Biochemist: The target is a tetratricopeptide repeat protein from Bacillaceae, possibly just one domain of it.

Its sequence is: MDLSNIPSNLDFYFDDNLREVPVSTIDMIKGIEFKKKQSHSPQDNEEELAKTYGLIGVYSRIVNKIEDSKKYLSLAIEMNIQSGNHKSLFVNELRLAHTYQWETNYHKSNKLFKKLKEQSESDTEHSNYLDFVYQHYGKNLFDQSEYQLALKYVKKALRIRVEKGNKELIDSTEYAINICNEKIKQIKE

The starting minibinder, 66 residues long, is: LTQAKVRRYRRRFRRFKRRVRRKAREMRRAGASEEDVARVLLLMQFDFYVKIDDEDLELTFFLFMR

Co-folded model of the target and the binder:
């Protein structure tokens, strides 16, 4: 998403290792801190608060504040469980799996990604997210240098994305496939 | 995620950018510091994404989890 003409910016881009990089680390950190302070005030809507915590968790991961990311995602997940909001729960668990991946806690990231993948494969409620789950399952394997397995899952994501016809998503997955193939080639050398 | 949904989102995002620019101008005209302008604009951006997350989880995935 491009907000480049706005004085303050929460935007990010993806680097060569498929990781988010802030357009402005300083602005993103400021945005997180402003929102944390606002969230400590009385809130009218607990469901909106849970979504706020979820996004604080996402941005905190992107600026490499891993402990904050886990804290706020855990709060959001607890709230989603108590409210019975299964869709938000799924999203926030996927976000948490990413945070475990980034801190190299692969015991937890593998367990959580596997759970979410199986849910998306078996449950029509979550089946329209399956390409995102395969893409990120693959990125988790890529970070563990499991490049052949990563390639398998990003190819599964590509098949779904081609059927859906979204060019931006197709391009993202083709890029991931290319990087997987480059890593596989490097190992053979 | 369909191309039609992406196009609707892009229109919505353009409208949002216009609102942000207008808010910045209004605050500066009223004498607000650049620090206060930056704070309000960051909060507006954050709230925009919170609203998308509330309305459309597939679009949230597209924006944050490609």
């Amino acid at each position: 998403m491009d907000l480049s003409n706005i004085p303050s910016n929460l935007d990010f881009y993806f680097d060569d290792n498929l990781r988010e990089v802030p357009v402005s680390t300083i602005d993103m950190i400021k945005g997180i801190e402003f929102k944390k302070k606002q969230s400590h005030s009385p809130q009218d809507n607990e469901e909106e608060l849970a979504k706020t915590y979820g996004l604080i968790g996402v941005y905190s991961r992107i600026v490499n504040k891993i402990e904050d990311s886990k804290k706020y995602l855990s709060l959001a997940i607890e709230m989603n469980i108590q409210s019975g909001n299964h869709k938000s729960l799924f999203v926030n668990e996927l976000r948490l799996a990413h945070t475990y991946q980034w801190e190299t806690n692969y015991h937890k990231s593998n367990k959580l990604f596997k759970k979410l993948k199986e849910q998306s494969e078996s449950d029509t409620e979550h089946s329209n997210y399956l390409d995102f789950v395969y893409q990120h399952y693959g990125k988790n394997l890529f970070d563990q240098s499991e490049y052949q397995l990563a390639l398998k899952y990003v190819k599964k994501a590509l098949r779904i994305r081609v059927e859906k016809g979204n060019k931006e998503l197709i391009d993202s997955t083709e890029y991931a496939i290319n990087i997987c193939n480059e890593k596989i080639k490097q190992i053979k050398e | 995620l369909t191309q039609a949904k992406v196009r609707r989102y892009r229109r919505r995002f353009r409208r949002f950018k216009r609102r942000v620019r207008r808010k910045a101008r209004e605050m500066r005209r009223a004498g607000a510091s650049e620090e206060d302008v930056a704070r309000v604009l960051l909060l507006m951006q954050f709230d925009f994404y919170v609203k998308i997350d509330d309305e459309d989880l597939e679009l949230t995935f597209f924006l944050f989890m490609r």

What does the site look like?

Structural biologist: It is mostly helical, with hydrophobic patches among charged side chains, and includes the target's N-terminal loop. Every structure and binding effect I describe is predicted by computation rather than measured.

Biochemist: How does the binder change Phe62→Gly affect affinity?

Structural biologist: It probably leaves it about the same. In binder helix 3, the ring rests against target Glu168 and Leu169, while glycine only grazes target Phe132 and Leu169. The ring seems dispensable. The start remains the running best, which only an improvement replaces.

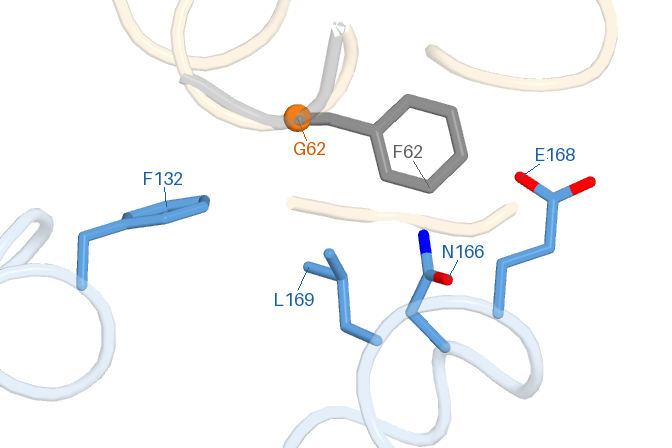
Phe62→Gly, with the old side chain in gray, the new residue in orange, and target Phe132, Glu168 and Leu169 in blue. Dashes in these pictures mark polar contacts in a single prediction; only those that persist from model to model count as bonds in the text.

Biochemist: How would you classify binding with Phe46→Arg?

Structural biologist: Greatly decreased, by prediction. Phe46, in binder helix 2, nestles among target Leu10, Lys35, Thr52, Leu55, Ile56 and Tyr59. The mutant cannot be placed reliably, so its contacts are unknown, but a charge presumably suits this largely hydrophobic pocket poorly.

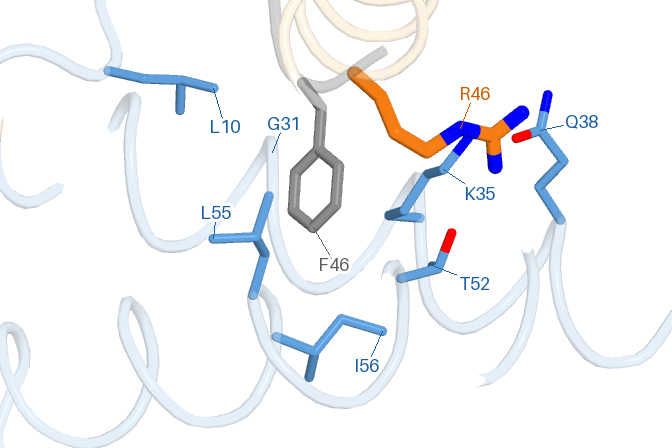
Phe46→Arg laid onto the earlier design's pose, with target Leu10, Lys35, Leu55 and Ile56.

Biochemist: What is the effect of Arg39→Tyr?

Structural biologist: Negative, as modelled. Both side chains reach from helix 2 to target Phe34, so the contacts don't explain the loss.

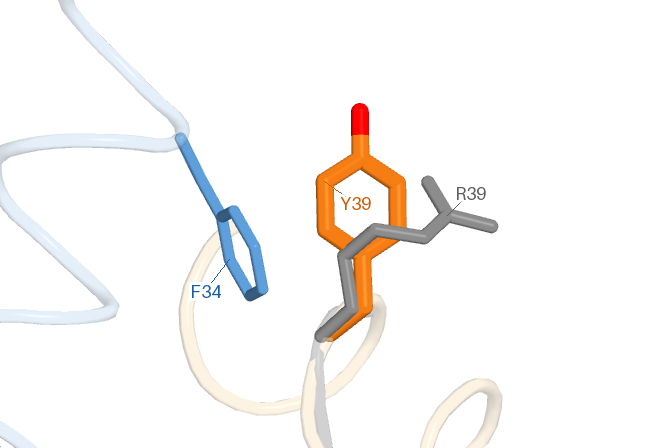
Arg39→Tyr beside target Phe34.

Biochemist: Can you tell me how binding shifts, if at all, with Phe61→Tyr?

Structural biologist: It is predicted to shift far downward. Phe61, in binder helix 3, lies against target Phe90, Val91, Leu94, Tyr129 and Phe132. Of those, tyrosine keeps only Leu94 and Phe132, while meeting target His136 and hydrogen-bonding to target His98. Satisfying the hydroxyl may draw the ring out of its hydrophobic seat.

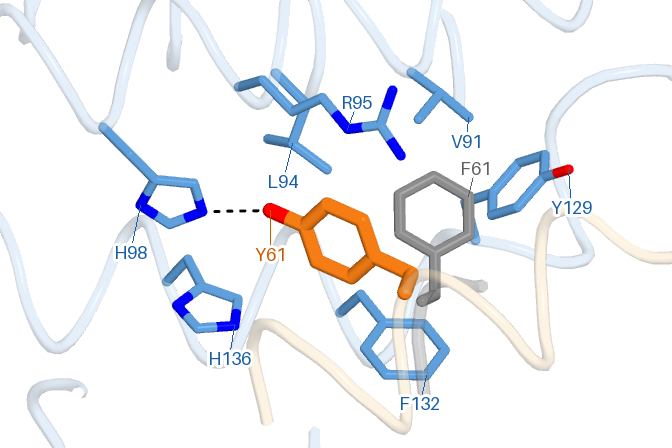
Phe61→Tyr among target Val91, Leu94, His98, Tyr129 and Phe132.

Biochemist: What does Arg10→Met do to affinity?

Structural biologist: Probably very little. Arginine in helix 1 forms a salt bridge with target Glu168, whereas methionine just brushes target Met1. That bridge appears to contribute little.

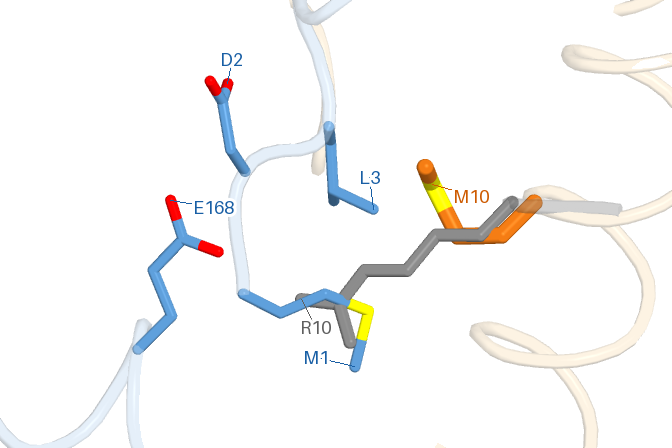
Arg10→Met near target Met1 and Glu168.

Biochemist: Is binding increased, decreased or unchanged with Gln3→Glu?

Structural biologist: Essentially unchanged, as computed. Both residues touch target Asn166 from the start of helix 1. Glutamate adds a hydrogen bond to the backbone of target Lys167, perhaps only replacing one to water.

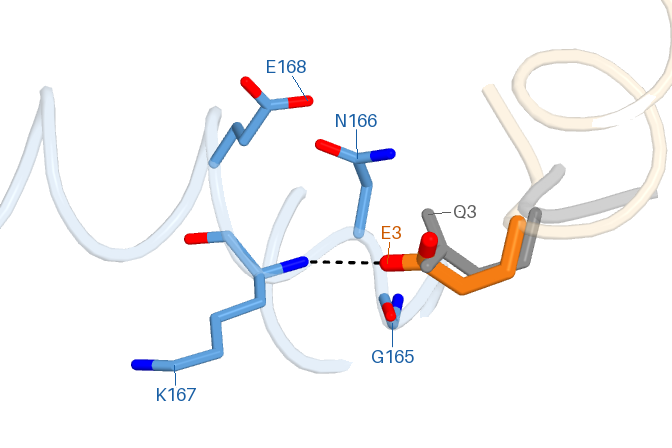
Gln3→Glu beside target Asn166 and Lys167.

Biochemist: Briefly, what is the effect of Arg39→Trp?

Structural biologist: Strongly negative, by prediction. Tryptophan keeps the contact with target Phe34 and adds target Lys30, but binder Leu42 loses touch with target Ser8 and Phe34. Since tyrosine also fares worse, this position may prefer a flexible, charged side chain to a bulky ring.

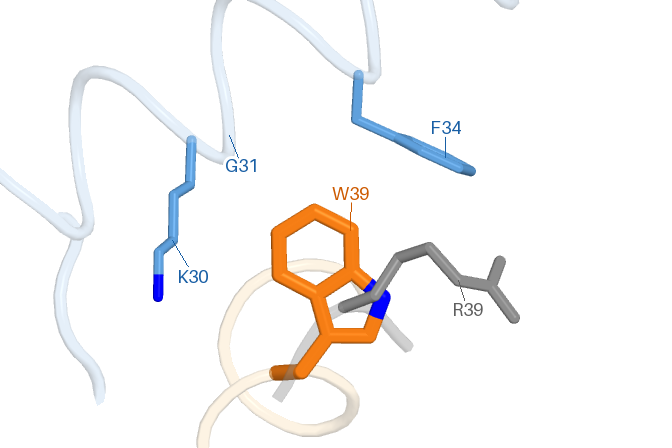
Arg39→Trp with target Lys30, Gly31 and Phe34.

Biochemist: Does binding shift with Glu58→Val?

Structural biologist: It is expected to shift downward. This helix 3 position trades a salt bridge with target Lys164 for contact with target Tyr129 and Phe132. The cost may come from valine's short, branched shape, which suits helices poorly.

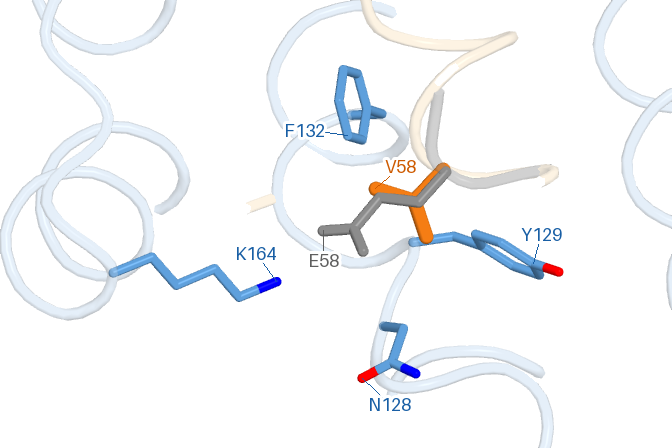
Glu58→Val near target Tyr129, Phe132 and Lys164.

Biochemist: How does Phe64→Asp change affinity?

Structural biologist: It probably stays about level. The helix 3 ring contacts target Phe12, Leu55 and Tyr59. Aspartate instead pairs with target Arg95, while binder Asp53 and Asp54 lose their respective salt bridges to target Arg95 and Lys51. The contacts don't explain why so much loss is tolerated.

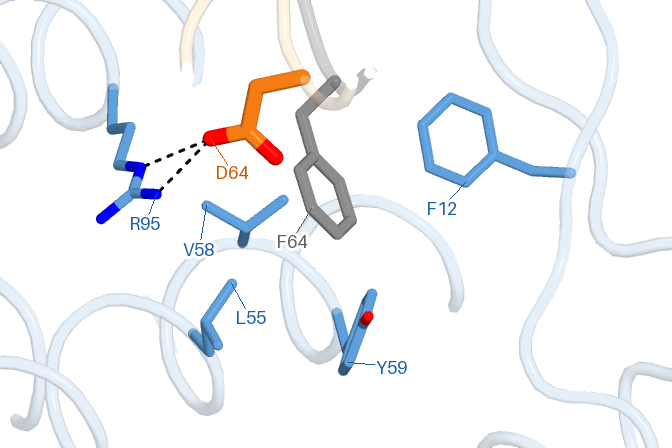
Phe64→Asp with target Phe12, Leu55, Tyr59 and Arg95.

Biochemist: How would you class binding with Phe62→Tyr?

Structural biologist: About unchanged in the prediction. Tyrosine stays against target Glu168 and Leu169 and adds a hydrogen bond to that glutamate. As with glycine, the position seems indifferent.

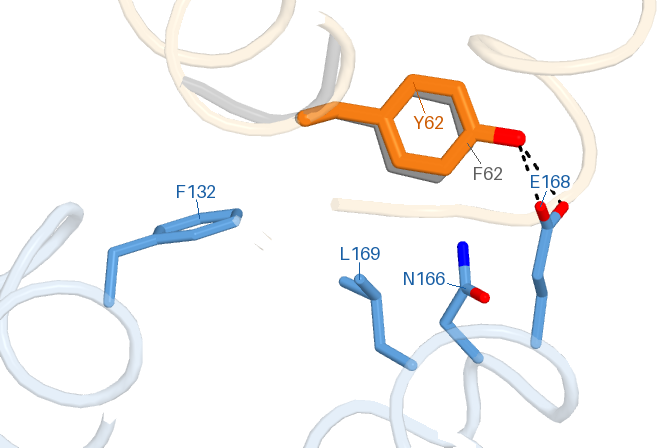
Phe62→Tyr beside target Glu168 and Leu169.

Biochemist: What is the effect of Asp54→Met?

Structural biologist: Positive, as modelled. At the end of helix 2, aspartate forms a salt bridge with target Lys51 but sits near the like charge of target Glu47. Methionine lies along target Glu47, Glu48 and Lys51, and binder Asp53 takes up the bridge to that lysine. Removing repulsion while adding contact plausibly explains the gain. This mutant becomes the running best.

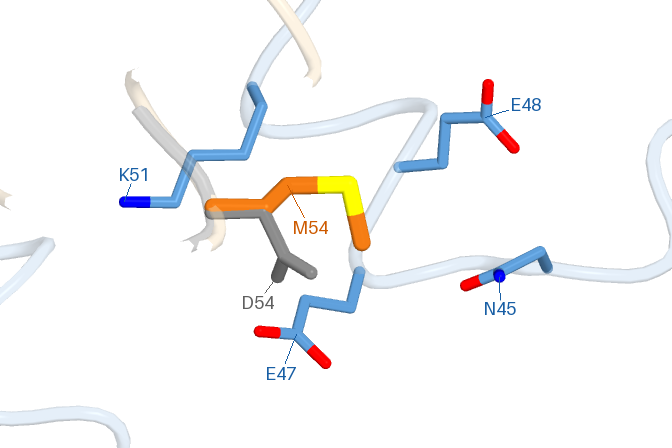
Asp54→Met with target Glu47, Glu48 and Lys51.

Biochemist: With Met54 carried forward, how does binding shift, if at all, with Glu58→Lys?

Structural biologist: It hardly shifts, by prediction. In the running best, glutamate touches target Tyr129, and lysine touches target Asn128 instead. Taken with valine, this suggests that a long, polar, helix-friendly side chain matters more than the sign of its charge.

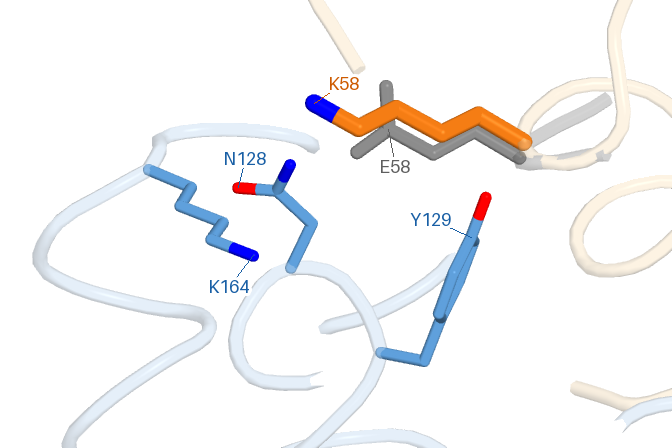
Glu58→Lys near target Asn128, Tyr129 and Lys164.

Biochemist: How does Phe46→Asn affect affinity?

Structural biologist: It probably lowers it sharply. Asparagine hydrogen-bonds to target Lys35 but gives up the ring's contacts with target Leu10, Thr52, Leu55, Ile56 and Tyr59. It seems too small and polar for the pocket.

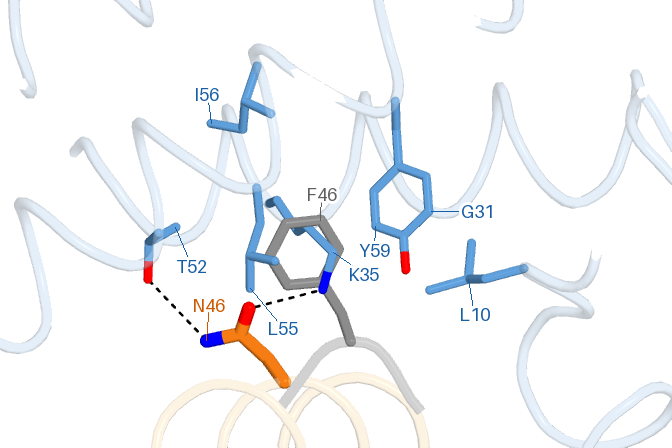
Phe46→Asn among target Leu10, Lys35, Leu55 and Tyr59.

Biochemist: And with Phe46→Tyr, is binding increased, decreased or unchanged?

Structural biologist: Roughly unchanged, as computed. On the target, tyrosine retains Leu10, Lys35, Leu55 and Tyr59, loses Thr52 and Ile56, and gains Gly31. Unlike arginine and asparagine, it preserves the aromatic ring, which is apparently what counts.

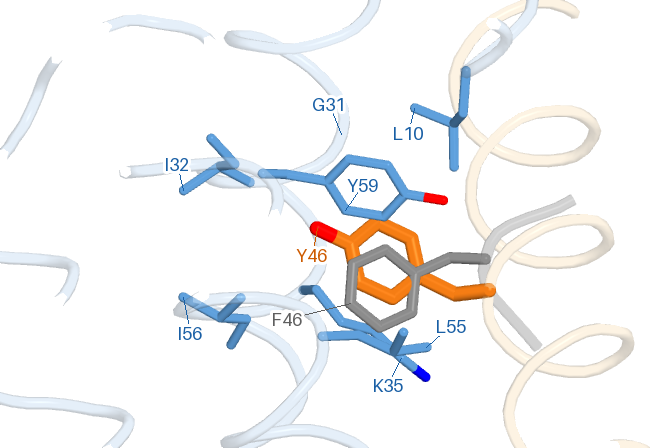
Phe46→Tyr among target Leu10, Gly31, Lys35, Leu55 and Tyr59.

Biochemist: What does Phe62→Gln do to binding?

Structural biologist: The predicted effect is neutral. Glutamine leaves target Glu168, stays against target Leu169 and hydrogen-bonds to target Asn166. Tiny, aromatic and polar residues all fare alike here.

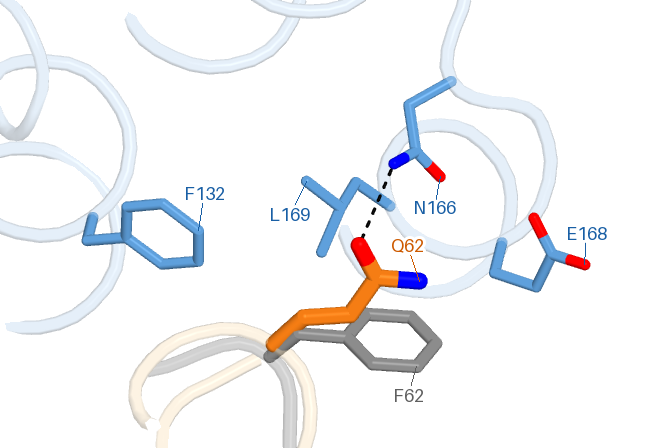
Phe62→Gln beside target Asn166, Glu168 and Leu169.

Biochemist: Can you say whether binding shifts with Phe61→Leu?

Structural biologist: It is predicted to shift upward. In the running best, the ring contacts target Val91, Leu94, Tyr129 and Phe132, and leucine keeps all but Leu94. Contacts alone don't explain the gain, but given tyrosine's result, a smaller nonpolar side chain may fit more easily. This mutant becomes the running best.

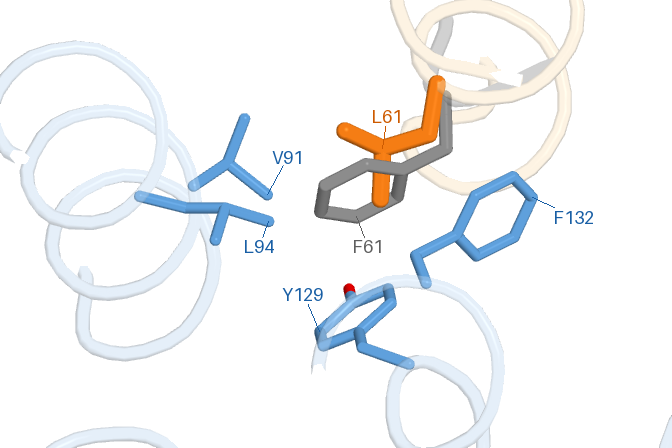
Phe61→Leu with target Val91, Leu94, Tyr129 and Phe132.

Biochemist: Which design is best overall?

Structural biologist: The one carrying Asp54→Met and Phe61→Leu. It is predicted to bind far better than the start, and its interface is modelled with confidence.

Its sequence is: LTQAKVRRYRRRFRRFKRRVRRKAREMRRAGASEEDVARVLLLMQFDFYVKIDMEDLELTLFLFMR

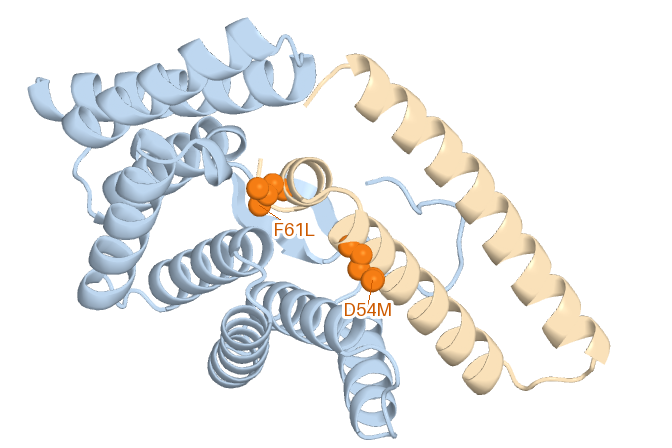
The whole final complex, with the target in pale blue, the binder in pale orange, and binder Met54 and Leu61 as orange spheres.

Biochemist: So what does this target want from a binder?

Structural biologist: The predictions favor hydrophobic anchors on binder helices 2 and 3: phenylalanine or tyrosine at 46, facing target Leu10, Leu55 and Tyr59, and leucine at 61, facing target Val91, Tyr129 and Phe132. Binder Leu42 and Met65 also make broad contact, though neither is varied.

They also favor uncharged methionine at binder position 54, beside the target's glutamates, along with arginine at 39 and a long polar residue at 58. Binder positions 3, 10, 62 and 64 tolerate the changes tried, and added hydrogen bonds bring no clear benefit. The predictions argue against arginine or asparagine at 46, tyrosine at 61, bulky aromatics at 39 and valine at 58.